Scientist: The target is the flagellar protein FlaF from Magnetospirillum: MRQPASPYGAYERMQATGLKGRAGEAMAFVRAANALEAACRAPVSRAILDNALKRNQKLWTLVQIEVTAPDHPLPAPIRANLLDLSRFVDHQTIKALSSGRPDDARCLIEIDREIAAGLMA

The starting binder is a nanobody: DVQLVESGGGLVQAGGSLRLSCAASGFTVIIYNMYWGRQAPGKGREWVSGITFGEGGTAYASSVKGRFTISRDNAKNTLYLQMNNLKPEDTALYYCAKEHLLFPGVFDYWGQGTQVTVSS

Computed backbone of the complex, before any changes:
Amino acid sequence: MRQPASPYGAYERMQATGLKGRAGEAMAFVRAANALEAACRAPVSRAILDNALKRNQKLWTLVQIEVTAPDHPLPAPIRANLLDLSRFVDHQTIKALSSGRPDDARCLIEIDREIAAGLMA
Amino acid sequence: DVQLVESGGGLVQAGGSLRLSCAASGFTVIIYNMYWGRQAPGKGREWVSGITFGEGGTAYASSVKGRFTISRDNAKNTLYLQMNNLKPEDTALYYCAKEHLLFPGVFDYWGQGTQVTVSS
Repeated sequence: MRQPASPYGAYERMQATGLKGRAGEAMAFVRAANALEAACRAPVSRAILDNALKRNQKLWTLVQIEVTAPDHPLPAPIRANLLDLSRFVDHQTIKALSSGRPDDARCLIEIDREIAAGLMA
Repeated sequence: DVQLVESGGGLVQAGGSLRLSCAASGFTVIIYNMYWGRQAPGKGREWVSGITFGEGGTAYASSVKGRFTISRDNAKNTLYLQMNNLKPEDTALYYCAKEHLLFPGVFDYWGQGTQVTVSS
């Protein structure tokens, strides 16, 4: 179980600068978020929601593969955080696919948008 | 419009209990690592407790372990700190903090805090 990070950490400025210029990668997360958001608008189509969820799942599977690569350029703490987050995304995606409820998918939109924003900073 | 609003502080006698709340708006508490910190007058900030996103692993500073319990209520989008067996040295301004989703150790929002005063 991952312990929460101490607020006294000195990582924040060094780790943030390691992500500059990744706007192209950010766009994949923006597009996934937009598809999920559109799928959650009433009236909800189960087929459209499932498709948006599966599309987001494919994106996060690629994230898992990339951040576990030995020579990935991101700092190790960010890679570990993304890996842990991808596991949450996997669990939440299965829950949303099973239920068909947009309320189970809404946090995935927020996750994708926050990741995109972080990569563009 | 991210906001963190702490409440539940007050004056309590040593040995007493308080429950602090941190109501969050503009973000979904369960997907972030969340923390309680405190600051006594004339002292630096002290980490108190944290709860990880999702499955909710918890950690505590040694000075409060066994007495304080961090929790959250996802339906209310609210973080809690249950404080038992309070001591005068627990007197401080208590605040909650949100960790950035991507950057570990970066805290992008803090509440203004709620005062806890423990009398002997």

Where does it sit?

Colleague: On a mostly helical surface of FlaF. The target's I78, L82, L85, F88, I111, I115 and L119 form a hydrophobic patch, with polar N81 and acidic D84, E110 and E114 alongside. The binder meets it with T28, I31 and Y32 in CDR1, F53 in CDR2, and L101 through P104 in CDR3. Numbering is sequential along each chain, with no antibody scheme. All structures and outcomes here are computed predictions, not measurements.

Scientist: The binder's Y32 lies against the target's E110 and hydrogen-bonds to it. What verdict would you give Y32N?

Colleague: Unfavourable; predicted binding goes down. This design cannot be placed reliably, so its contacts are unknown. Asparagine may be too short to stand in for tyrosine. The starting design remains the incumbent, our best so far.

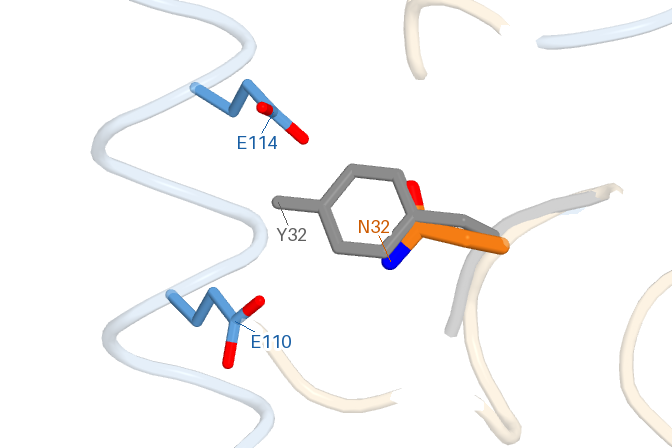
Y32N near target E110 and E114, with the old side chain gray, the new one orange and target residues blue. Only one of the repeated predictions is pictured each time, with dashes for its possible hydrogen bonds; the discussion ignores those that don't recur across predictions.

Scientist: F53 in CDR2 rests against the target's D84, L85 and F88. Is F53Y likely to make the binder stickier?

Colleague: No, it is predicted to be less sticky. Tyrosine keeps those neighbours and hydrogen-bonds to the backbone of D84 and L85, but the pose shifts. Accommodating the hydroxyl may cost more than those bonds return.

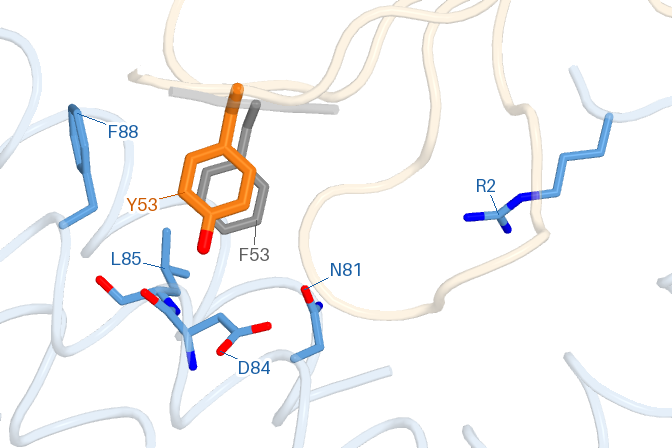
F53Y beside target N81, D84, L85 and F88.

Scientist: I30 in CDR1 has no consistent contact with the target. Good or bad for binding: I30M?

Colleague: Good, by the prediction, and this design becomes the incumbent. Methionine just grazes the target's F88 and C107. Its longer, flexible chain may reach the edge of the hydrophobic patch, though such light contact is a thin explanation.

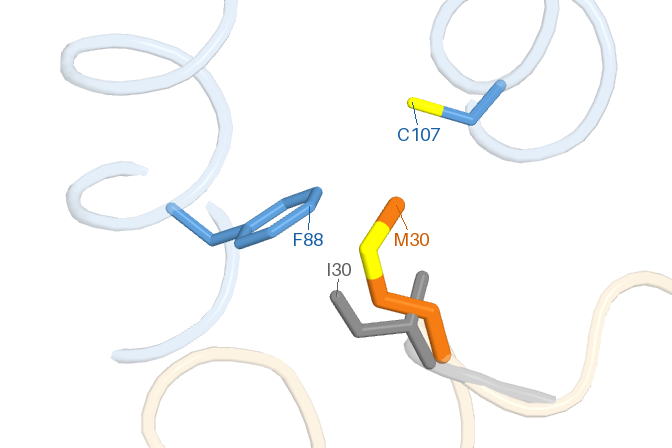
I30M with target F88 and C107.

Scientist: L102 in CDR3 touches the target's L19, I78, L82, I115 and G118, and its backbone hydrogen-bonds to N81. I only have budget for mutations that improve binding. Does L102F qualify?

Colleague: It qualifies; computed binding goes up, and L102F joins I30M in the incumbent. The ring keeps I78, L82, I115 and G118 and adds L119, giving up L19 and the N81 bond. Nearby, binder F103 gains target A121, while binder L101 loses target I115. The larger ring probably fills the space beside the tiny G118 better.

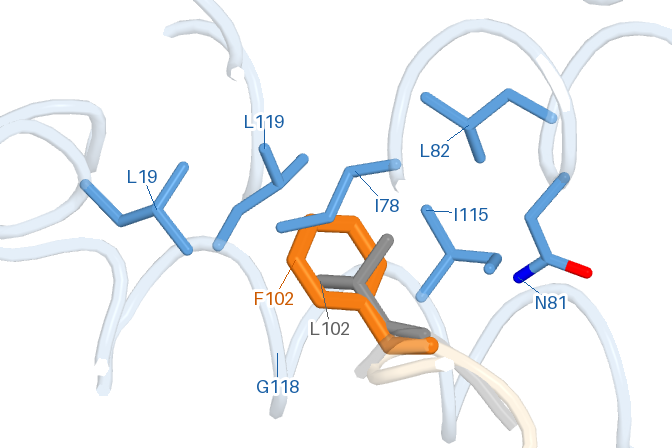
L102F among target L19, I78, N81, L82, I115, G118 and L119.

Scientist: Back to the binder's Y32, with its ring and hydrogen bond at target E110. What is your verdict on Y32A?

Colleague: Unfavourable; modelled binding falls below the incumbent's. Alanine makes no lasting contact with FlaF, presumably because a methyl group can neither span the gap nor donate a hydrogen bond.

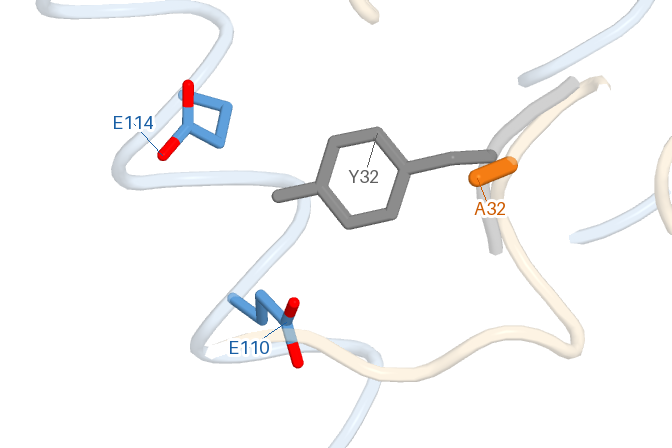
Y32A near target E110 and E114.

Scientist: P104 in CDR3 nestles against the target's P77, I78 and N81. Would P104S make the binder stickier?

Colleague: No, it is expected to be far less sticky, and no dependable binding arrangement emerges. Proline offers a nonpolar surface and restricts the backbone. Serine supplies neither property, so it may both weaken the contact and loosen the loop.

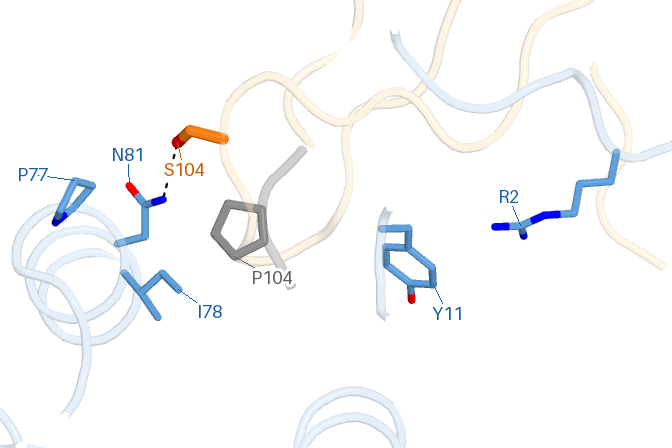
P104S with target P77, I78 and N81.

Scientist: The binder's L101 contacts target L85, I111 and E114, with a backbone hydrogen bond to N81. Is L101P good or bad for binding?

Colleague: Bad; predicted binding drops sharply. The binder's position becomes too uncertain to read contacts from. Proline lacks leucine's reach and the backbone NH, and it could force CDR3 into an unsuitable bend.

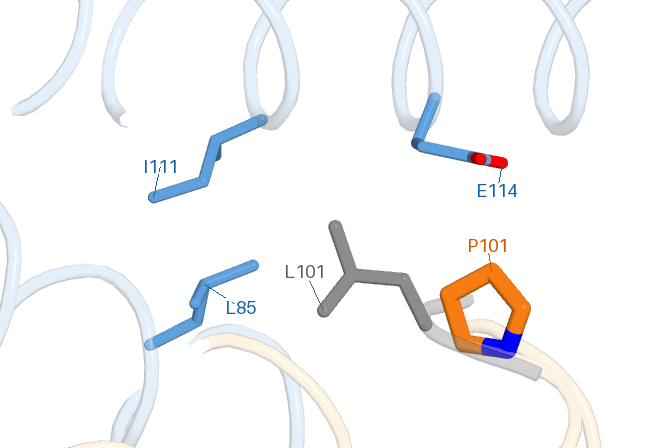
L101P beside target L85, I111 and E114.

Scientist: I31 in CDR1 sits among the target's F88, C107, E110 and I111. Does I31R earn a place in my budget?

Colleague: It doesn't; computed binding goes down a long way, with no trustworthy placement on the target. Although E110 is close, these surroundings are largely nonpolar, and burying a long, charged side chain there is probably costly.

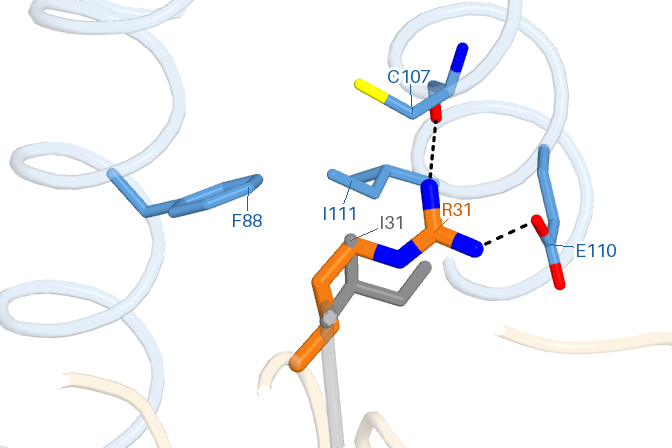
I31R among target F88, C107, E110 and I111.

Scientist: T52 in CDR2 only brushes the target's M1 and R2. How would you judge T52R?

Colleague: Favourable; predicted binding goes up. Arginine forms a salt bridge with target D84, plausibly because it has the length and charge that threonine lacks. The pose also shifts, so the bridge may not account for the whole gain. The incumbent is now I30M+T52R+L102F.

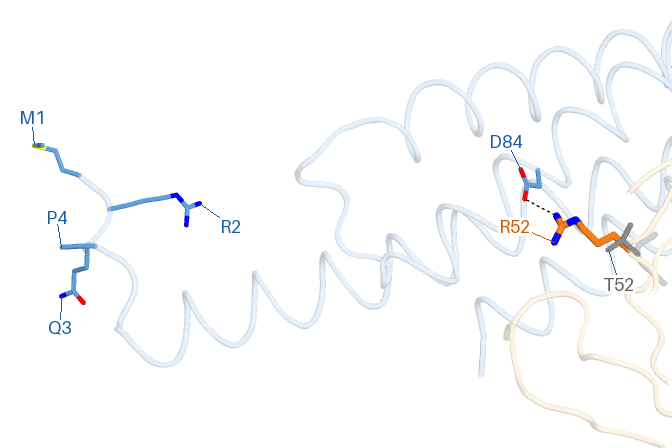
T52R with target M1, R2, Q3, P4 and D84.

Scientist: Next door, the binder's F53 still leans on target D84, L85 and F88. Is F53G likely to be stickier?

Colleague: No, much less sticky in the prediction, which cannot settle on a pose. Glycine removes the whole ring and frees the backbone. Taken with F53Y, this suggests the spot favours a bulky hydrophobic group without a polar tip.

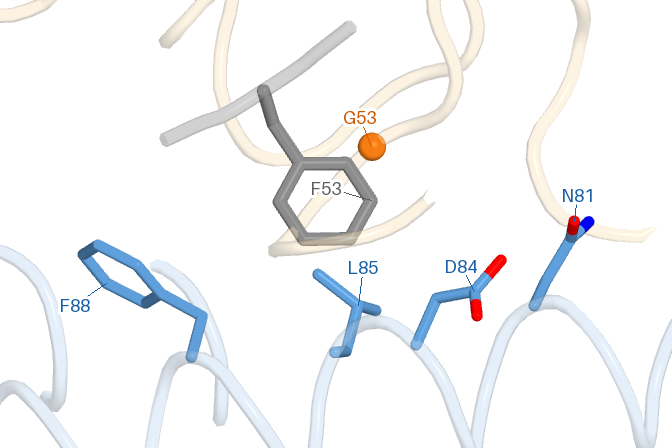
F53G beside target N81, D84, L85 and F88.

Scientist: The binder's Y32 touches and hydrogen-bonds to an acidic partner, target E110. Good or bad: Y32R?

Colleague: Bad; expected binding is weaker than the incumbent's. Arginine makes salt bridges to target E110 and E114, the pose shifts, and binder L101 regains target I115. Those contacts don't explain the loss. Since asparagine, alanine and arginine all fall short, tyrosine's combination of a flat ring and a hydroxyl may matter more than charge.

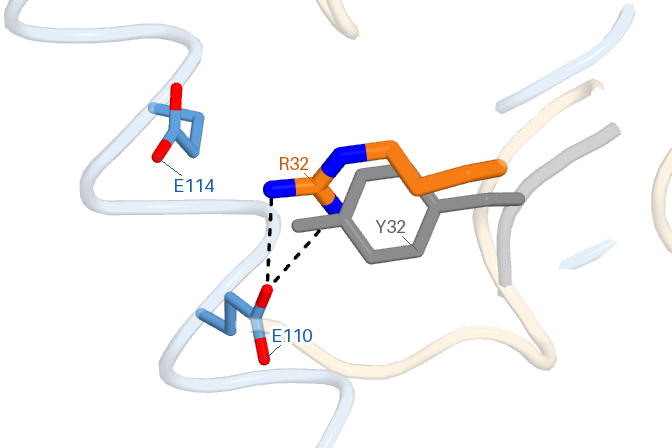
Y32R near target E110 and E114.

Scientist: The binder's F102 lies against target I78, L82, I115, G118 and L119. If I pay only for improvements, does F102H qualify?

Colleague: It doesn't; modelled binding falls steeply, and the complex is too uncertain to assign contacts. Histidine is aromatic too, but smaller and much more polar, which probably suits this greasy surface poorly.

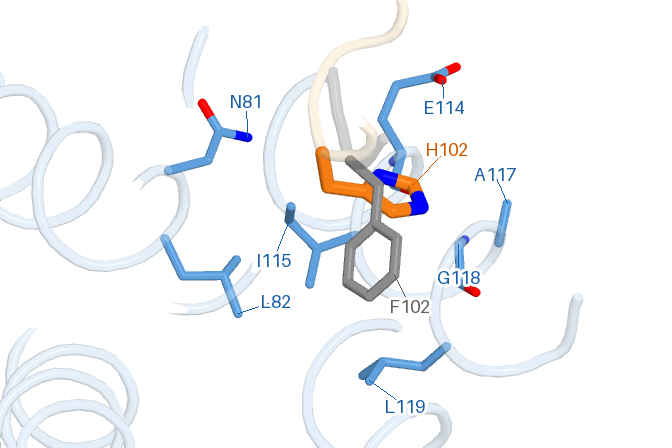
F102H, laid onto the earlier design's pose, with target L82, I115, G118 and L119.

Scientist: Returning to the binder's P104, against target P77, I78 and N81, what verdict does P104I get?

Colleague: Unfavourable; predicted binding goes down. Isoleucine keeps P77 and N81 but loses I78. The setback is milder than serine's against the earlier incumbent, so nonpolar character may replace part of what proline offers, while its shape or rigidity still counts.

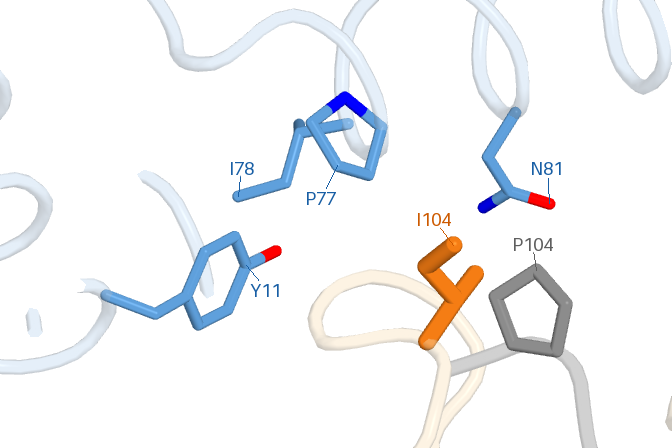
P104I with target Y11, P77, I78 and N81.

Scientist: F102L restores the binder's original leucine where the ring covers target I78, L82, I115, G118 and L119. Is that likely to be stickier?

Colleague: No, it is computed to be less sticky, so F102 stays. Leucine recovers the backbone hydrogen bond to target N81 but loses L119. Binder L101 regains target I115, and binder F103 loses target A121. Phenylalanine's advantage therefore persists with R52 present, probably through fuller hydrophobic coverage.

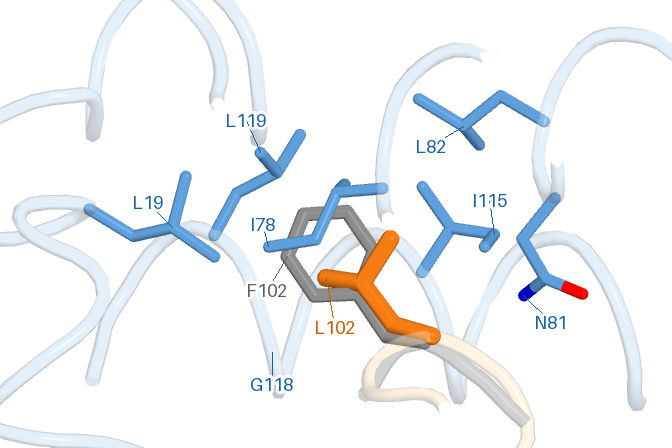
F102L, with the old binder laid onto the new pose, among target I78, N81, L82, I115, G118 and L119.

Scientist: T28 in CDR1 hydrogen-bonds to target E110 through both its backbone and its side chain. Is T28N good or bad?

Colleague: Bad for predicted binding. Only the backbone bond survives. Asparagine can donate hydrogen bonds, but its amide sits farther out than threonine's hydroxyl and probably misses the geometry E110 requires.

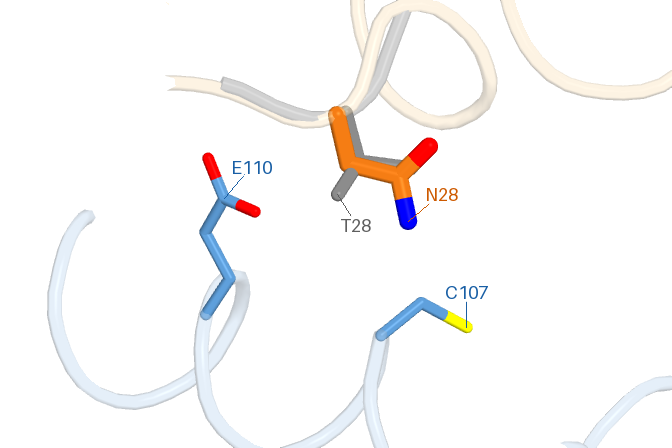
T28N near target C107 and E110.

Scientist: The binder's L101 touches target L85, I111 and E114 and bonds to N81 through its backbone. Does L101I make my budget?

Colleague: It doesn't; expected binding goes down. Isoleucine keeps the same partners and the backbone bond, so the contacts offer no explanation. Branching nearer the backbone may strain the loop or loosen the fit.

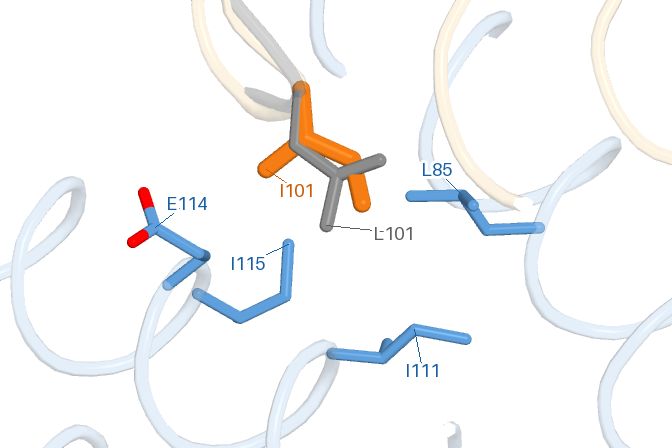
L101I, with the old binder laid onto the new pose, beside target L85, I111, E114 and I115.

Scientist: Which design comes out best overall?

Colleague: I30M+T52R+L102F. It is predicted to bind far better than the start, although confidence in its modelled interface is moderate.

Its sequence is: DVQLVESGGGLVQAGGSLRLSCAASGFTVMIYNMYWGRQAPGKGREWVSGIRFGEGGTAYASSVKGRFTISRDNAKNTLYLQMNNLKPEDTALYYCAKEHLFFPGVFDYWGQGTQVTVSS

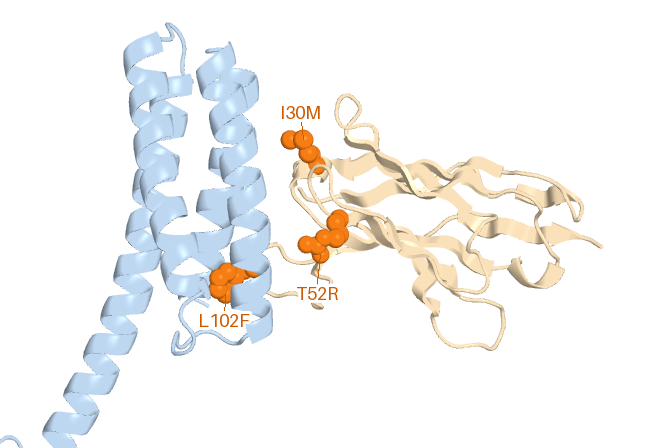
The whole final complex, with FlaF pale blue, the binder pale orange and the side chains changed by I30M+T52R+L102F as orange spheres.

Scientist: So what does FlaF want from a binder?

Colleague: The predictions favour closely fitted nonpolar side chains across its hydrophobic patch. In the binder's CDR3, that means leucine at 101, phenylalanine at 102 and proline at 104; F103 also makes contact but is untested. Around target F88, they favour the binder's I31 and F53, with methionine at 30 reaching the edge.

For the target's acidic residues, they favour specific polar partners: the hydroxyls of binder T28 and Y32 for E110, and arginine at binder position 52 for D84.

They argue most strongly against putting charge or polarity at binder positions 31, 102 and 104, removing the ring at 53, or placing proline at 101. Even close substitutes such as L101I lose ground. As F53Y and Y32R suggest, an added hydrogen bond or salt bridge need not improve predicted binding when it replaces a side chain that already fits.